Mutating a nanobody against a TIGR04282 family glycosyltransferase

Target sequence: MRNTLIVFARKPQRGKVKTRLANTIGIEKAFSTYKQLLNNTLEIAKKAQAQLKVYWSESTNYTDGVIQKGNDLGERMYNAFVSELNGESKVCLLGSDVPYITVEIIDKSFEHLGTNDIVFGPSKDGGYYLVALKTNPPSELFLNKKWSHDKVLEEALEVCKRNNLKVHLMQTLLDIDTKEDYEEWTRS

Starting nanobody (VHH) sequence: QVQLVETGGGSVQAGDSLTLSCAASERLENIFDLGWYRQVPGKEREPVAALLLRYDHTNYADSVEGRFTISRDNAKNTMYLRMSSLKPEDTAVYYCAALALVGPTLLGIYWGQGTQVTVSS

Computed backbone of the complex, before any changes:
């Protein structure tokens, strides 16, 4: 099987990225933080044993990458998986601002698809920073879901249980949501 | 420094059962994930079982699934690995691990010192 790594990204735009963080550290630092997170994620993603494809939330000046299609995050993820899964591939989808991501976590997620149907990387906030599949997911996993809450992964796991999918969970990683999170990350 | 301590290792025959225990030298705050790993001399340490506490979700290595069970006793701050139907290839040094906050907003892994499990045919 071939490994495809999708990175979902927003264009770096002042006032449009990390807006919650911007309320505490200002628009310029929040923008710079997003760019740092995106660049870190892309540098790590380039080193993984997979073909990297960047999916942008909107049209860009860049000549490479794919535009996300769908009316909400779930539709966009679902459509990306269906587009990249072709019966001969493993597909891992990664967020663009995963401060503590490693090449090992990405490569291990593909390995775990050898004996599992789906892999998630849990975020501390109750979402996931990573989801990987080797076959088309049940639509209920992504479609008609709410995304901005602390039970996103819990609900996804319930869907997996109902569909008899074997799940592997990667290690939990921190998010950067507060001034304290940002300060800790920049010290490292 | 918090230390994890494994107990319950030893020598057994193939087909036997054994339960490993893991206790912290002091209470760990904000534990996210618990795990057991094992290492055969000359090989890399490999994951055996993990418990992600928020989701009450367990992962098992394929080689032990159906035979081993990870669990926790919250009152005793103790983690267990119950091993049944033991095979000679389960012979290894077993380590417990805990993923927890080591600073205000930093995750780190606490490791045990290891306990030997030997399974004779």

The target is a TIGR04282 family arsenosugar biosynthesis glycosyltransferase from a Cyclobacteriaceae bacterium. Its site runs from Lys166 to Leu174, along a strand and loop, and includes Thr115, loop residues Lys124 and Asp150, and helical surfaces around Leu153 and Glu184. Numbering is sequential along each chain, with no antibody scheme.

Every structure and binding effect here is computed rather than measured. Each trial mutates the incumbent, the best design so far.

Trial 1 puts phenylalanine in place of His57 in CDR2, which lies against target Val167 and Leu169 and hydrogen-bonds to the Val167 backbone. Where does the variant land relative to the incumbent?

Prediction: Below it. Phenylalanine keeps the packing but cannot make the hydrogen bond, the likely cost. Binder Tyr55 also loses touch with target Leu169.

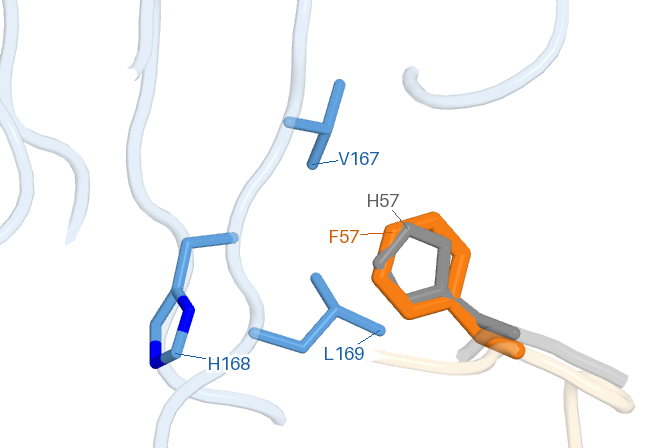
Phenylalanine (orange) in place of His57 (gray), with target Val167, His168 and Leu169 (blue). Only one of the repeated predictions is pictured each time, with dashes for its possible hydrogen bonds; the text goes by what most predictions agree on, which may be fewer bonds.

Trial 2 puts tyrosine in place of Asp33 in CDR1, which hydrogen-bonds to the backbone and side chain of target Thr172. Does this push affinity up or down?

Prediction: Sharply down. The variant has no reliably modelled binding position. A bulky ring probably cannot reproduce the short carboxylate's hydrogen bonds.

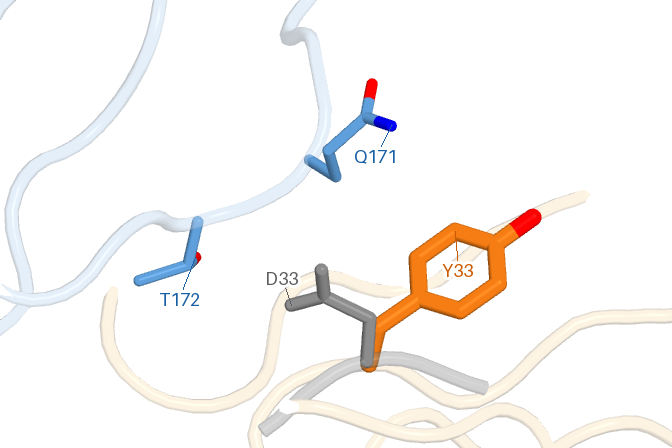
Tyrosine in place of Asp33, with target Gln171 and Thr172.

Trial 3 puts phenylalanine in place of Asn59 in CDR2 and tryptophan in place of Thr105 in CDR3. On the target, the asparagine touches His168 and hydrogen-bonds to the Leu169 backbone, while the threonine touches Glu184. Does the pair improve binding, or is it a liability?

Prediction: A severe liability. No dependable complex emerges. A lost hydrogen bond or crowding could be responsible, but neither mutation is tested alone.

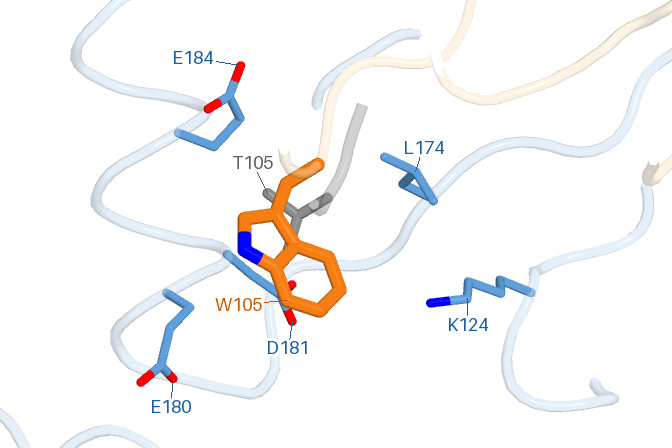
Tryptophan in place of Thr105, overlaid on the earlier pose, with target Glu180, Asp181 and Glu184.

Trial 4 puts alanine in place of Leu52 in CDR2, which rests against target Leu169. Would the variant bind better or worse than the incumbent?

Prediction: Far worse. Its placement becomes uncertain, plausibly because a methyl group is too short to cover this hydrophobic spot.

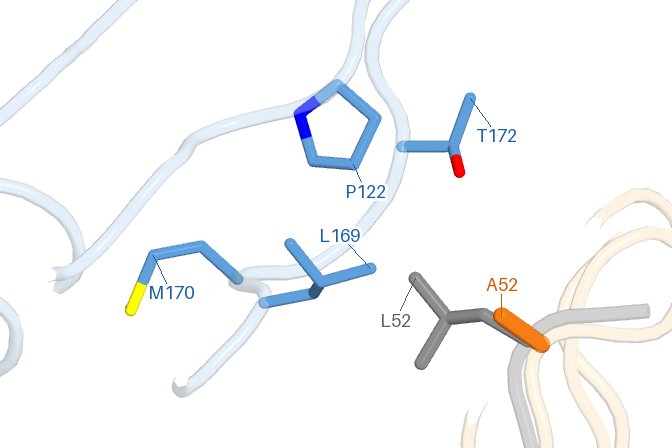
Alanine in place of Leu52, overlaid on the earlier pose, with target Leu169 and Met170.

Trial 5 puts methionine in place of Leu106 in CDR3, which contacts target Glu184. For binding, is this an improvement or a regression?

Prediction: Neither, so leucine stays. Methionine touches the same glutamate and, being uncharged too, apparently offers it nothing new.

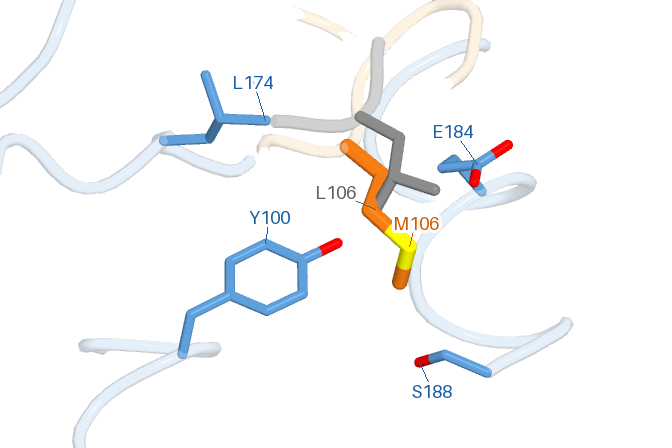
Methionine in place of Leu106, with target Leu174 and Glu184.

Trial 6 puts tryptophan in place of Tyr55 in CDR2, which nestles against target Leu153, Glu154, Leu157 and Leu169. How would affinity compare with the incumbent's?

Prediction: Much lower. No trustworthy binding arrangement is found. Being aromatic seems insufficient, and the larger ring system may not fit.

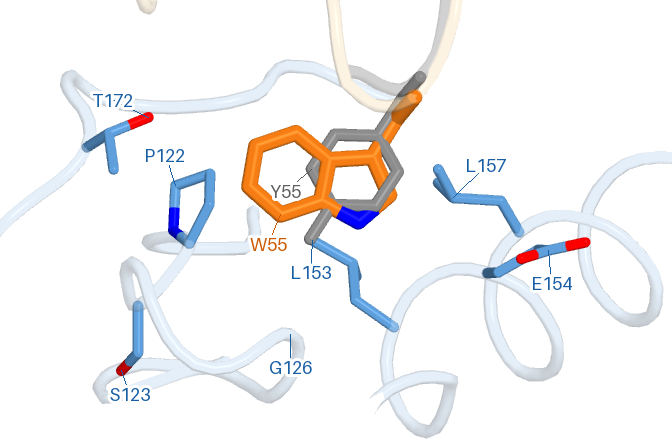
Tryptophan in place of Tyr55, with target Leu153, Glu154 and Leu157.

Trial 7 puts valine in place of Tyr55, at the same leucine-rich target patch. Where does this variant land relative to the incumbent?

Prediction: Far below it, without a settled pose. Valine is hydrophobic but probably lacks the reach. Together with tryptophan, this suggests that size and shape matter.

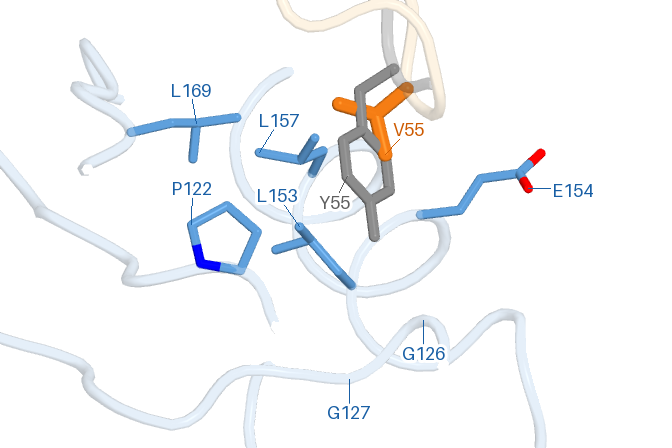
Valine in place of Tyr55, with target Leu153, Leu157 and Leu169.

Trial 8 puts lysine in place of Leu106, the CDR3 residue against target Glu184. Do you expect affinity to go up or down?

Prediction: Strongly up, and the variant becomes the incumbent. Lysine keeps the packing and adds a salt bridge to Glu184, while binder Thr105 shifts from that residue to target Glu180. Since methionine makes no difference, positive charge beside this acidic helix is the likely benefit.

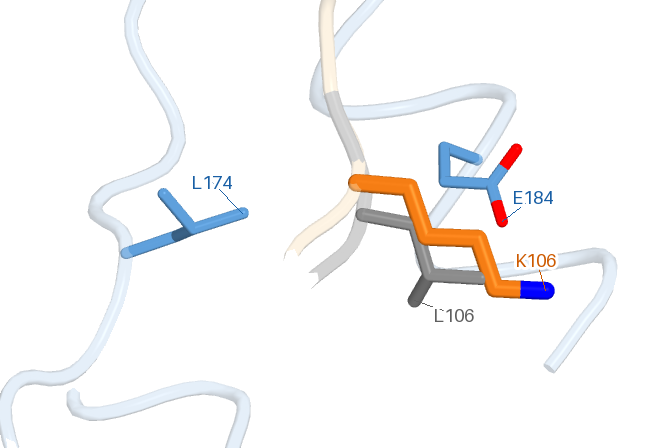
Lysine in place of Leu106, with target Leu174 and Glu184.

Trial 9 puts valine in place of Tyr55, on the target's leucine patch, and asparagine in place of Lys106, the partner of target Glu184. Does the pair improve binding, or is it a liability?

Prediction: A major liability. The complex cannot be modelled with confidence. Asparagine gives up the charge, but valine alone is already very damaging, so asparagine's share is unknown.

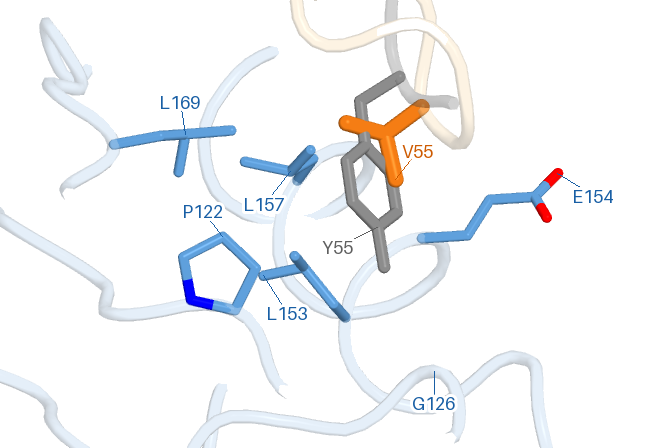
Valine in place of Tyr55, with target Leu153, Glu154 and Leu157.

Trial 10 puts alanine in place of Tyr55, whose ring meets target Leu153, Glu154, Leu157 and Leu169. Would the variant bind better or worse?

Prediction: Much worse. Alanine only grazes the three leucines, and binder Arg54 loses its hydrogen bond to the target's Asp150 backbone. Tyrosine may both fill the patch and steady its neighbour.

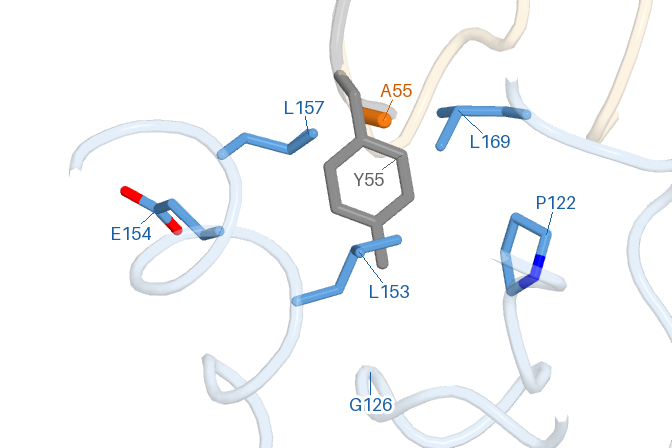
Alanine in place of Tyr55, with target Leu153, Leu157 and Leu169.

Trial 11 puts threonine in place of Arg54 in CDR2, which hydrogen-bonds to the target backbone at Lys124 and Asp150. Is this an improvement or a regression?

Prediction: A large regression, leaving the binding position in doubt. Threonine is presumably too short to bridge the two loops.

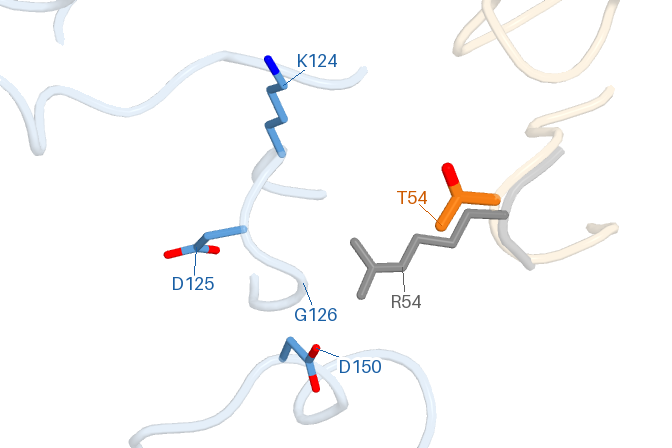
Threonine in place of Arg54, with target Lys124 and Asp150.

Trial 12 puts serine in place of Leu52, which touches target Leu169, and aspartate in place of Thr105, now against target Glu180 and Asp181. How would affinity compare?

Prediction: Far lower, with no convincing docked structure. Serine may forfeit hydrophobic packing, and aspartate may repel the acidic helix, but their effects cannot be separated.

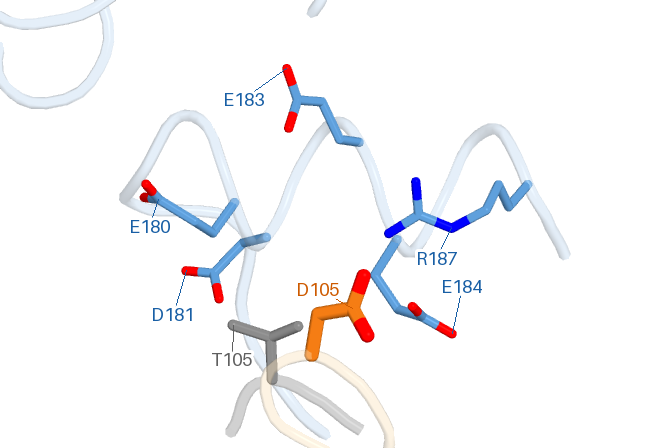
Aspartate in place of Thr105, overlaid on the earlier pose, with target Glu180, Asp181 and Glu184.

Trial 13 puts isoleucine in place of Leu52, beside target Leu169. Where does the variant land relative to the incumbent?

Prediction: Above it, so Ile52 is carried forward with Lys106. Isoleucine still meets Leu169, and binder Thr105 regains target Glu184. Different branching may fit better, though the local contacts do not explain the gain.

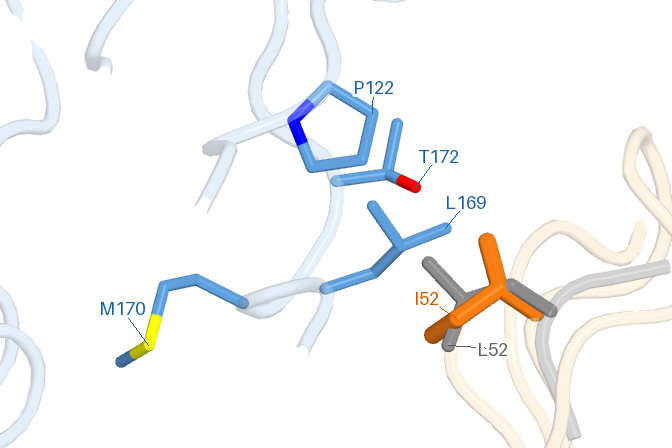
Isoleucine in place of Leu52, with target Leu169 and Met170.

Trial 14 puts serine in place of Asn59, which engages target His168 and the Leu169 backbone, and isoleucine in place of Leu99 in CDR3, which touches target Thr172. Does affinity go up or down?

Prediction: Steeply down. Serine loses the hydrogen bond and merely brushes His168, while isoleucine contacts target Gln171 instead. Binder Asp62 parts from target Thr115, and binder Thr105 from target Asp181. The interface seems to shift, and either mutation could contribute.

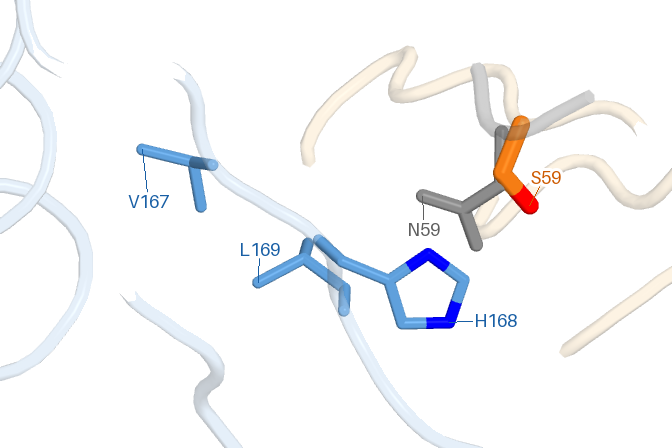
Serine in place of Asn59, with target His168 and Leu169.

Trial 15 puts isoleucine in place of Thr105, which lies along target Glu180, Asp181 and Glu184. Does it improve binding, or is it a liability?

Prediction: It is about neutral, and threonine stays. Isoleucine keeps the glutamate contacts but loses Asp181, suggesting that threonine's hydroxyl is dispensable.

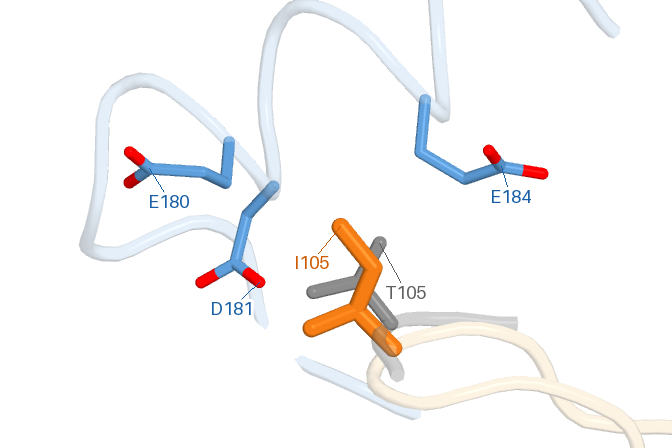
Isoleucine in place of Thr105, with target Glu180, Asp181 and Glu184.

Trial 16 puts phenylalanine in place of Ile52, against target Leu169, and proline in place of Leu53, a CDR2 neighbour with no persistent target contact. Would the variant bind better or worse?

Prediction: Better, and both mutations are kept. Phenylalanine reaches target Met170 as well as Leu169, while proline makes no lasting contact. Binder Leu101 gains target Lys124, and binder Tyr55 loses Leu169. Broader packing, a stiffer loop or both could explain the gain.

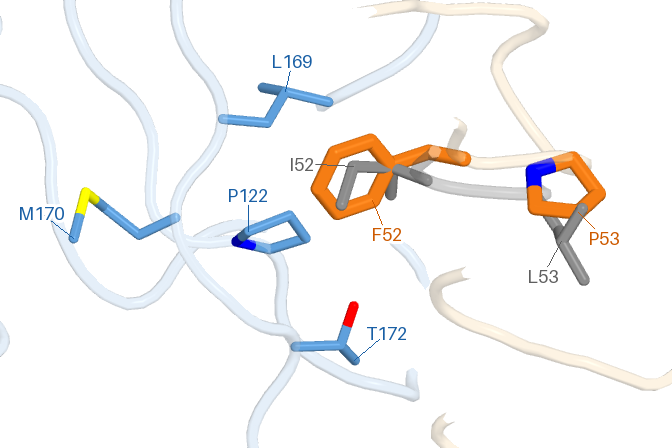
Phenylalanine in place of Ile52 and proline in place of Leu53, with target Leu169 and Met170.

Trial 17 puts phenylalanine in place of Leu107 in CDR3, which rests on target Leu173 and Leu174. Is this an improvement or a regression?

Prediction: It performs on par, and leucine stays. The ring keeps those contacts and adds target Lys124 and Thr172, so touching more residues need not help.

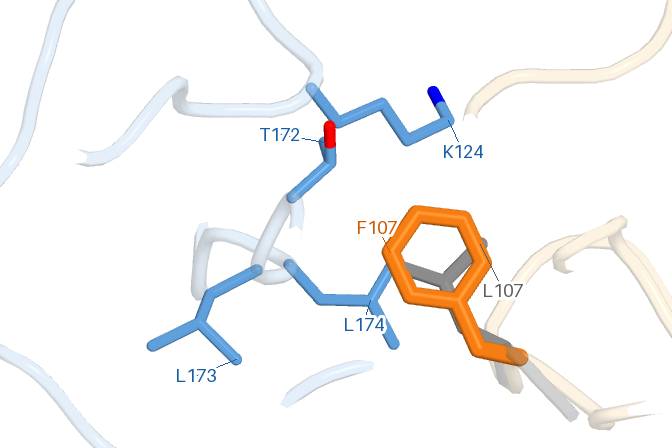
Phenylalanine in place of Leu107, with target Lys124, Thr172, Leu173 and Leu174.

Trial 18 puts serine in place of Asn30 in CDR1, which has no consistent target contact. How would affinity compare with the incumbent's?

Prediction: Roughly unchanged, and asparagine stays. Serine finds no regular partner either, probably because the position lies outside the interface.

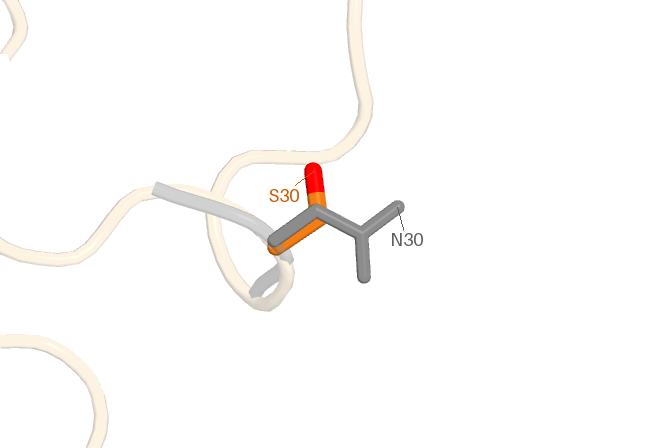
Serine in place of Asn30, with no target residue close enough to draw.

The best design overall comes from trial 16 and carries Phe52, Pro53 and Lys106. It has a confidently modelled interface and is predicted to bind far better than the start.

Final sequence: QVQLVETGGGSVQAGDSLTLSCAASERLENIFDLGWYRQVPGKEREPVAALFPRYDHTNYADSVEGRFTISRDNAKNTMYLRMSSLKPEDTAVYYCAALALVGPTKLGIYWGQGTQVTVSS

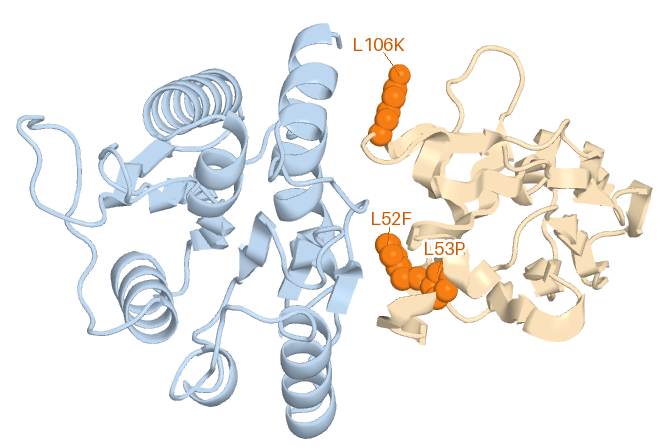
The final complex, with the target pale blue, the binder pale orange and side chains that differ from the start as orange spheres.

The predictions favor a binder that hydrogen-bonds to this target's backbone: binder Asp33 to Thr172, Arg54 to Lys124 and Asp150, His57 to Val167, and Asn59 to Leu169, though Asn59 is never mutated alone. They favor Tyr55 on the target's Leu153 and Leu157, and a substantial hydrophobic residue at binder position 52 over target Leu169, either isoleucine or, better, phenylalanine accompanied by Pro53. At binder position 106 they favor lysine beside target Glu184, probably for its charge, although the final model retains the packing without the salt bridge.

Binder positions 30, 105 and 107 accept serine, isoleucine and phenylalanine, respectively, without predicted gain. The changes to avoid are removing the backbone hydrogen bonds, shrinking residue 52, and trading Tyr55 for either a small side chain or tryptophan.